Substitutions in a minibinder designed against a Fis family transcriptional regulator

The target was a Fis family transcriptional regulator from Bdellovibrionota, possibly a single domain of that protein.

Target sequence: MMHKNNRVDFVGFTPDAEQKWLVEAEITKLLDRAPGQSSLSAVICSEAEGFSAKIQISSFSNNFEAYSTSIDLYGVMNKIDTELGNQFAAWKRERFRPQVS

Starting binder sequence: GLSPAEERRHRRIRRRILELIDRALEAEDSSPEARARAVDAYRRELERLQARVAASTSLGRQIEYNLNSKRDSPRSFLIALKQYREYLAGLLAQ

Computed backbone of the complex, before any changes:
């Protein structure tokens, strides 16, 4: 419901129901932790040795991005979750900084 | 692949998980404490089911994902369960 500005592209394969569920679940989890009113773009690619993905999250004043590869999609999503989680934590620490300049 | 007997057992476990999700979602509009209790109860039941399913199977991977899904709040966890519910309902309708 709250995915009006989200884009998810699967490249090189047609995802099955489990893969669609996993990616959608991860996107929902990431947007819940991102700045309010963020949009998300995800590209998930089939590779010779598994999958790769790039997820970009954009808000009015902040952008976050992660890329990962893994032999299966659960590994790809787990690595992206960890990396973006680190970026969200850093953003939270910095939001007390002055808003000018 | 799974034997026919294991496929039937996994389908039964998926139906049980769907029931557990529906029970948890009954607390969605309740107090923060009631939501937290519902999430805790769901997680405990899912842990019991995890012991009965091989981790390498599709169902085992899904249970592990659910249990390792750390969320900021019980409300957020319940919202995510709606997506899993939709997937399971679709799968079981086949």
């Amino acid at each position: 419901m709250m995915h009006k500005n989200n884009r998810v592209d699967f490249v090189g394969f047609t995802p099955d129901a489990e893969q669609k569920w996993l990616v959608e679940a991860e996107i929902t989890k990431l947007l819940d932790r991102a700045p309010g009113q963020s949009s998300l773009s995800a590209v998930i690619c089939s590779e010779a040795e598994g999958f790769s993905a790039k997820i970009q999250i954009s808000s009015f004043s902040n952008n976050f991005e992660a890329y990962s590869t893994s032999i299966d999609l659960y590994g790809v999503m787990n690595k992206i979750d960890t990396e973006l989680g680190n970026q969200f934590a850093a953003w939270k620490r910095e939001r007390f900084r002055p808003q000018v300049s | 692949g799974l034997s026919p007997a294991e496929e039937r057992r996994h389908r039964r476990i998926r139906r049980r998980i769907l029931e557990l999700i529906d029970r948890a979602l009954e607390a969605e509009d309740s107090s923060p404490e009631a939501r937290a209790r519902a999430v805790d109860a769901y997680r405990r039941e899912l842990e019991r089911l995890q012991a009965r399913v091989a981790a390498s199977t599709s169902l085992g991977r899904q249970i592990e994902y659910n249990l390792n899904s750390k969320r900021d709040s019980p409300r957020s966890f319940l919202i995510a369960l709606k997506q899993y519910r939709e997937y399971l309902a679709g799968l079981l309708a086949q």

All structures and binding effects described here were predicted by computation, and none was measured in the laboratory.

The first design carried A80→L, in helix 4 of the binder, and was predicted to strengthen binding. A80 had made no consistent contact with the target, whereas L80 packed against target A25, T28 and K29. The larger hydrophobic side chain probably filled space beside the target helix that alanine could not reach, outweighing a lost contact between binder R71 and target K29. This design became the parent sequence.

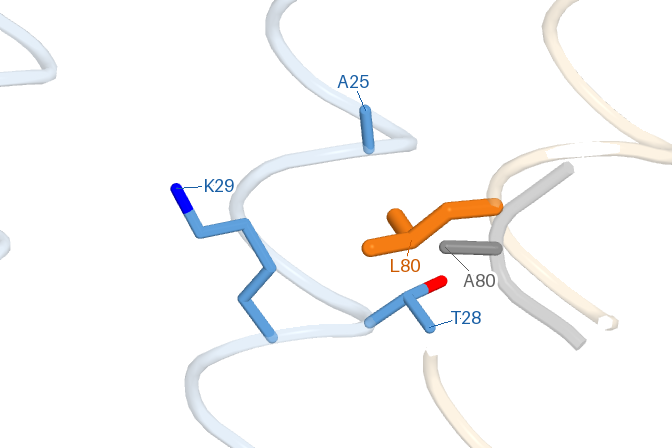
A80→L beside target A25, T28 and K29, with the old side chain in gray, the new one in orange and target residues in blue. These views use one predicted model apiece and draw its polar contacts as dashes; a bond that most other predictions lack is treated as absent in the text.

Q83→L, one turn further along helix 4, was predicted to be neutral. Glutamine had packed against target E24 and formed a hydrogen bond with target T28, and leucine kept only the packing. That hydrogen bond therefore seemed dispensable, and the parent sequence was retained.

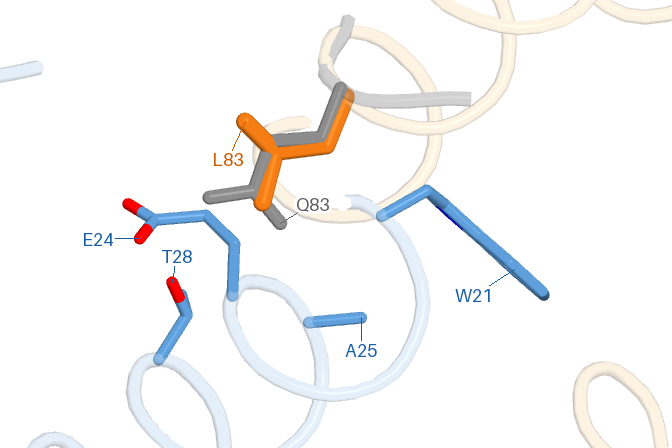
Q83→L with target W21, E24, A25 and T28.

E47→R, in helix 2, left predicted affinity about the same and was not adopted. Neither side chain made a lasting contact with the target, which may explain why the charge reversal mattered so little.

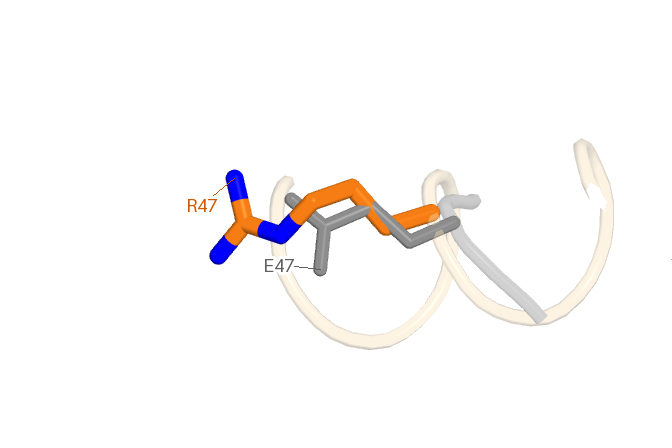
E47→R, with no target residue near enough to be drawn.

Y84→L, in helix 4, was expected to reduce affinity. Leucine still packed against target W21, as tyrosine had, but the hydrogen bond from binder Q62 to target E18 disappeared. The broad aromatic ring may have both covered the tryptophan better and helped position the neighboring contacts. Y84 was kept.

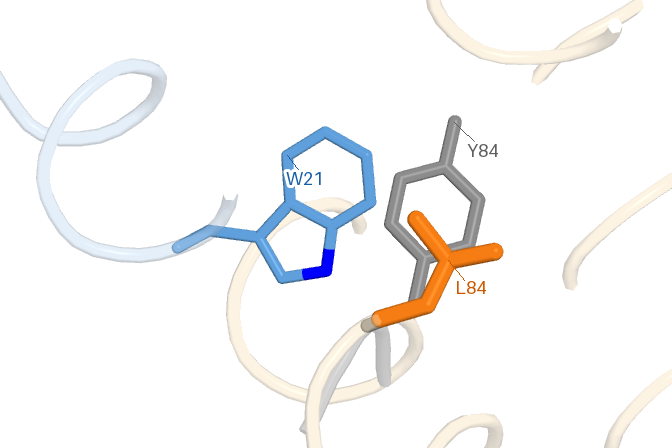
Y84→L with target W21.

Y84→I was predicted to be strongly deleterious. In place of a complex with tyrosine resting against target W21, the variant gave no reliable binding arrangement, so its contacts could not be interpreted. Together with the leucine result, this suggested that hydrophobicity alone was insufficient here.

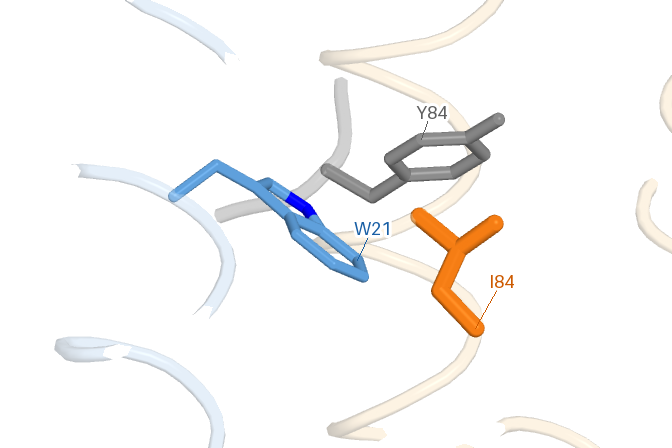
Y84→I with target W21.

With Y65→H, in helix 3, predicted affinity was lower. Tyrosine had packed against target W21, L22, A25, K29 and Y74 and formed hydrogen bonds with target E26, including its backbone. Histidine kept the contacts with W21, L22 and Y74 and a hydrogen bond to E26, but lost A25, K29 and the backbone bond. Binder S76 also stopped packing against target D32. The smaller ring apparently could not span the whole site, and Y65 remained in place.

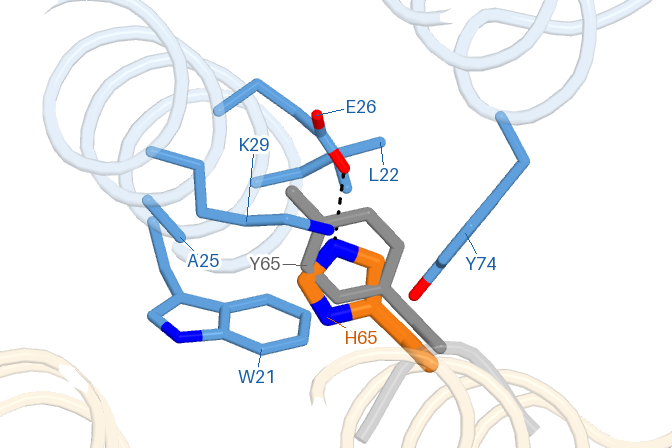
Y65→H with target W21, L22, A25, E26, K29 and Y74.

Y84→E was computed to be highly unfavorable. Glutamate only grazed target W21, and binder Q62 again lost its hydrogen bond to target E18. A shorter, charged side chain was presumably a poor replacement for an aromatic surface against the indole ring.

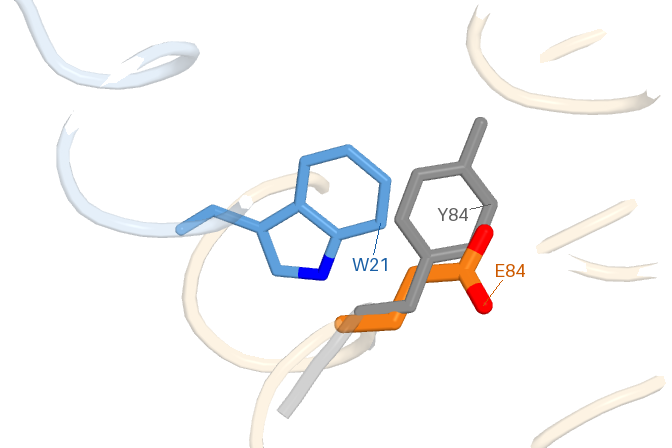
Y84→E with target W21.

Y65→Q was predicted to weaken binding greatly. Of the many contacts made by tyrosine, only the packing against target W21 survived. Glutamine could in principle donate a hydrogen bond, but it made none to target E26. The order of tyrosine, then histidine, then glutamine suggested that this site favored a large ring with a polar tip.

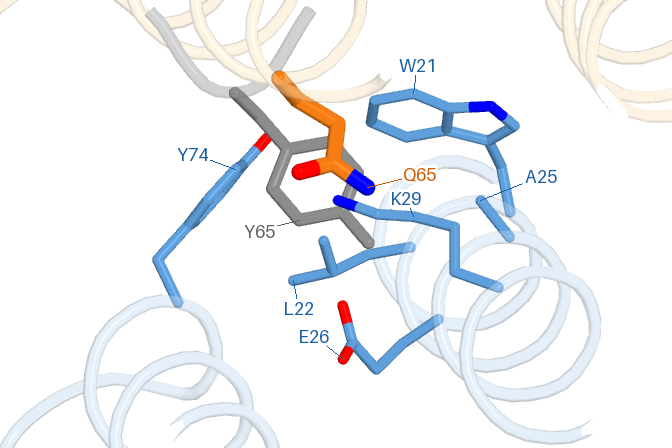
Y65→Q with target W21, L22, A25, E26, K29 and Y74.

For Q62→M, in helix 3, predicted affinity was much lower. Methionine preserved the packing against target W21 but could not replace the hydrogen bond from the glutamine amide to target E18. Binder Y65 also lost contact with target A25. The polar end of Q62 thus appeared important, perhaps in part for holding helix 3 in position, and glutamine was retained.

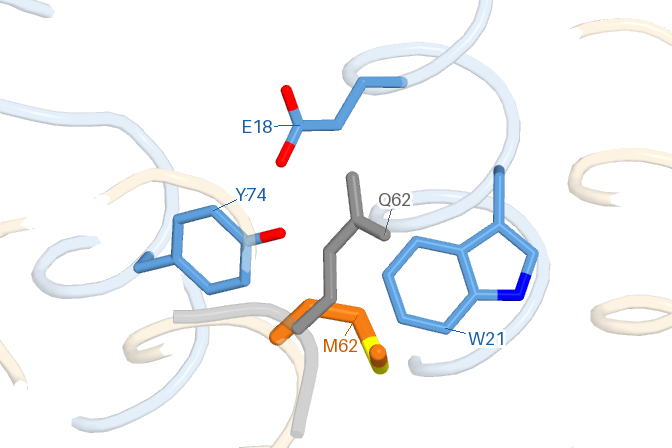
Q62→M with target E18, W21 and Y74.

Y84→V was expected to reduce affinity sharply. As with isoleucine, the model could not place the binder with confidence, leaving no contacts to compare with the tyrosine packing on target W21. Both residues lack a ring and are branched at the β-carbon, which tends to disfavor helices and might explain why they fared worse than leucine. None of the replacements for Y84 was carried forward.

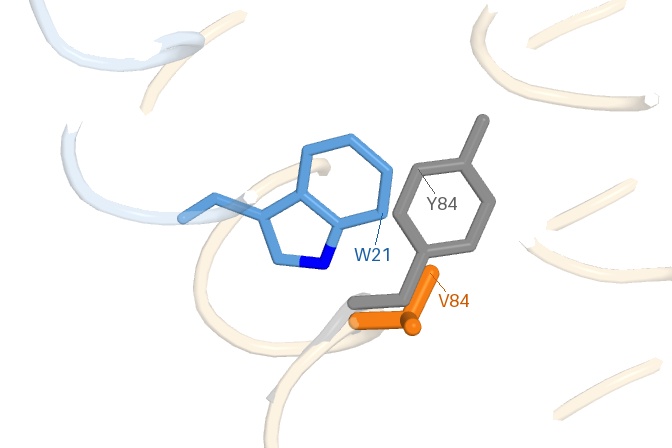
Y84→V beside target W21, with the variant superimposed on the pose of the earlier design.

I79→L, in helix 4, produced no clear change in predicted affinity. Isoleucine had made only marginal contact with target T28, whereas leucine packed against it. The closer fit evidently added little, and the parent sequence kept I79.

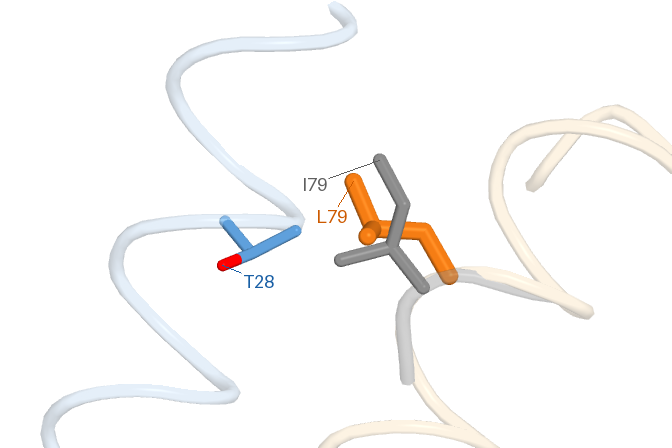
I79→L with target T28.

V39→A, in helix 2, was predicted to be beneficial. Neither valine nor alanine had a persistent contact with the target, although the backbone of binder loop residue S73 gained a hydrogen bond to target D32. Alanine favors helices and may have adjusted the binder's fold, but no direct contact at position 39 explained the gain. This design, containing V39→A/A80→L, became the parent sequence.

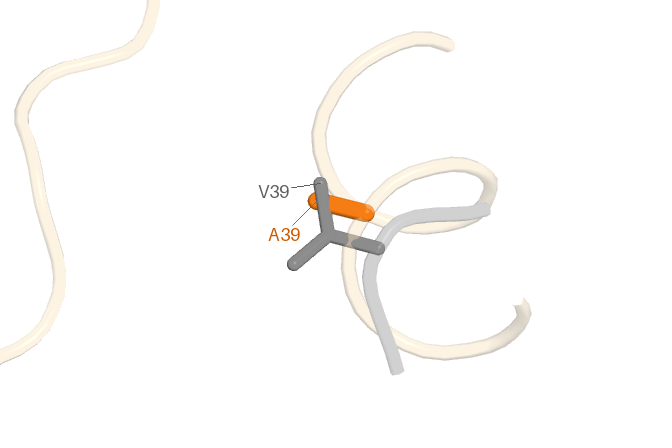
V39→A, with no target residue within drawing range.

R61→K, in helix 3, was computed to be neutral. Like arginine, lysine formed a salt bridge with target D72 and packed against target Y74. Either long, positively charged side chain seemed able to fill this role, and R61 was kept.

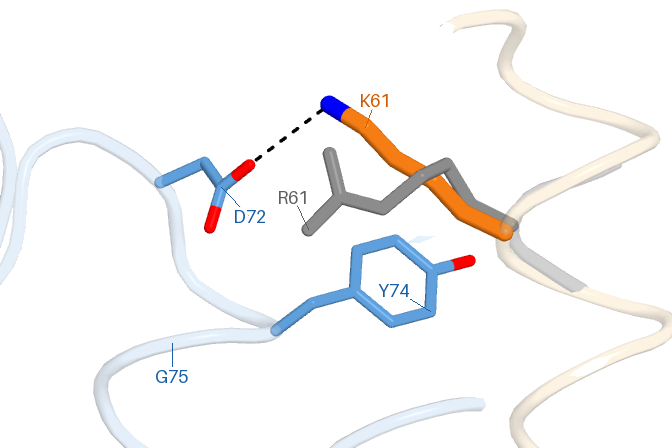
R61→K with target D72, Y74 and G75.

I79→R was expected neither to enhance nor to reduce affinity and was not adopted. Isoleucine packed against target T28 in the current parent sequence, and arginine did likewise, probably through its aliphatic stem. Tolerance of both leucine and arginine suggested a partly exposed position with loose chemical requirements.

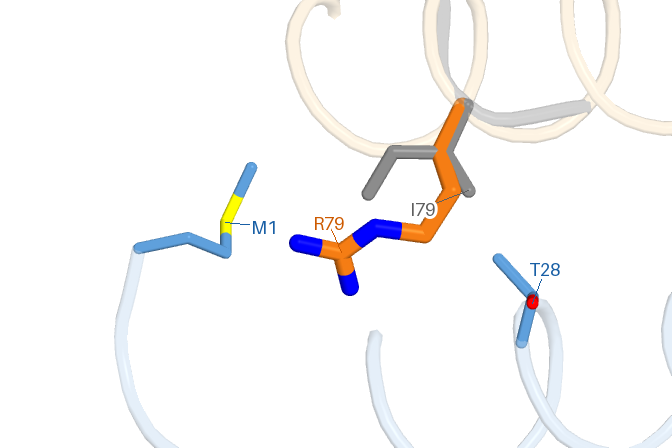
I79→R with target M1 and T28.

With S58→R, in helix 3, predicted affinity was essentially unchanged. Serine had formed a hydrogen bond with target E18. Arginine packed against that residue and made salt bridges with both it and target D16, while binder D72 gained a contact with target K29. The cost of desolvating and ordering a long charged side chain may have canceled these gains. S58 was retained.

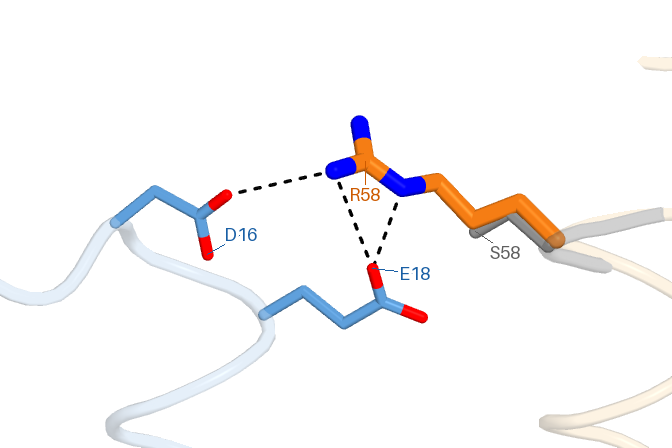
S58→R with target D16 and E18.

K70→L, in the loop between helices 3 and 4, was predicted to be neutral. Neither residue engaged the target consistently, but the surrounding contacts shifted. Binder S69 packed against target K29, and binder R75 packed against target D32 and formed a hydrogen bond with its backbone. Meanwhile, binder S73 lost its hydrogen bonds to D32, and binder D72 no longer lay near that like-charged residue. These changes apparently balanced, and the parent sequence stood.

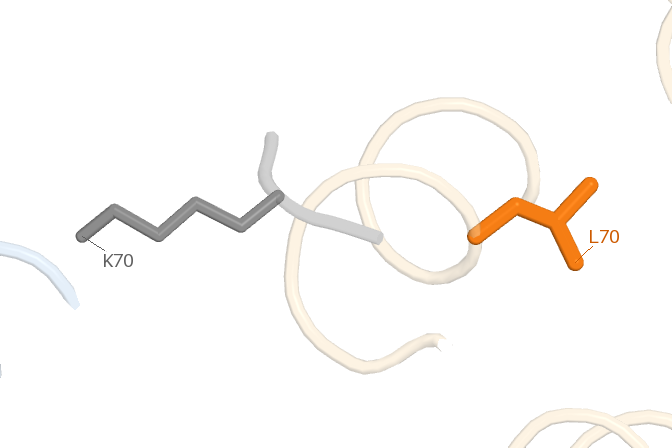
K70→L, with the old binder superimposed on the new pose and no target residue close enough to be drawn.

N66→M, in helix 3, had no evident effect on predicted binding and was not kept. Asparagine had only brushed target W21, whereas methionine packed against it. Because binder Q62, Y65, Y84 and Y87 already contacted this tryptophan, further coverage may have had little to offer.

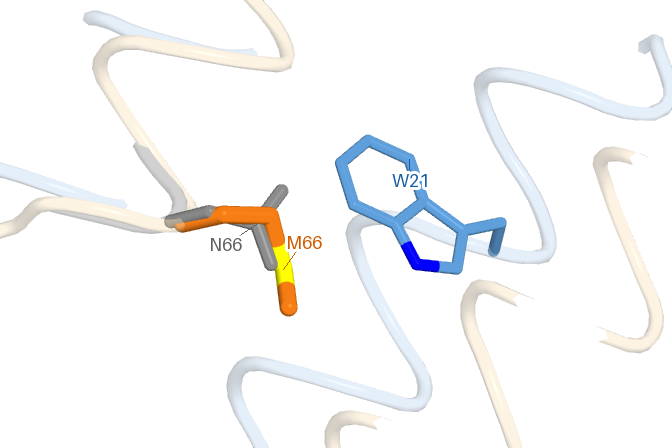
N66→M with target W21.

The best design overall was V39→A/A80→L. Its predicted affinity was much higher than that of the starting binder, and its interface was modelled with confidence.

Final binder sequence: GLSPAEERRHRRIRRRILELIDRALEAEDSSPEARARAADAYRRELERLQARVAASTSLGRQIEYNLNSKRDSPRSFLILLKQYREYLAGLLAQ

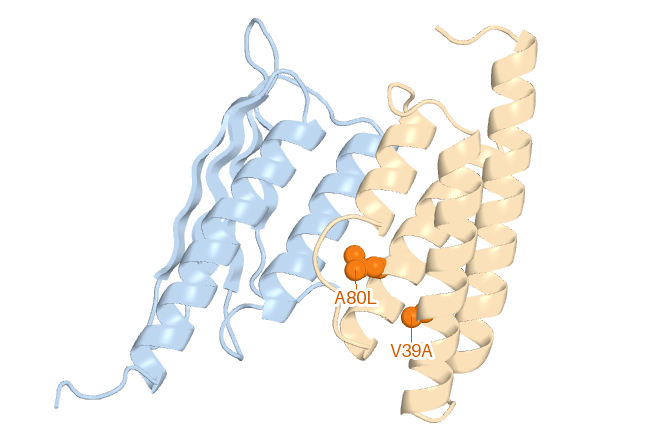
The whole final complex, with the target in pale blue, the binder in pale orange and the side chains that differ from the start as orange spheres.

Taken together, the predictions favored a binder whose helices 3 and 4 surrounded target W21 and covered the adjoining helical surface. Three binder positions stood out as sensitive: Y65, a large ring that spanned target W21, L22, A25, K29 and Y74 and bonded to E26; Y84, an aromatic partner for W21; and Q62, an amide that bonded to target E18. Position 80 favored the hydrophobic bulk of leucine over alanine against target A25, T28 and K29. Away from the interface, alanine was preferred to valine at position 39, for uncertain reasons.

Around this core, the models accepted arginine or lysine at binder position 61 opposite target D72, and serine or arginine at position 58 opposite target E18. Binder Y87 packed against target A17, E18 and W21, and binder S73, R75 and S76 met target D32, but these positions were not varied. Substitutions at 66, 79 and 83 were tolerated without predicted benefit, even where they added packing. The predictions argued against smaller or nonaromatic residues at 65, aliphatic or acidic residues at 84, and loss of the hydrogen-bonding amide at 62.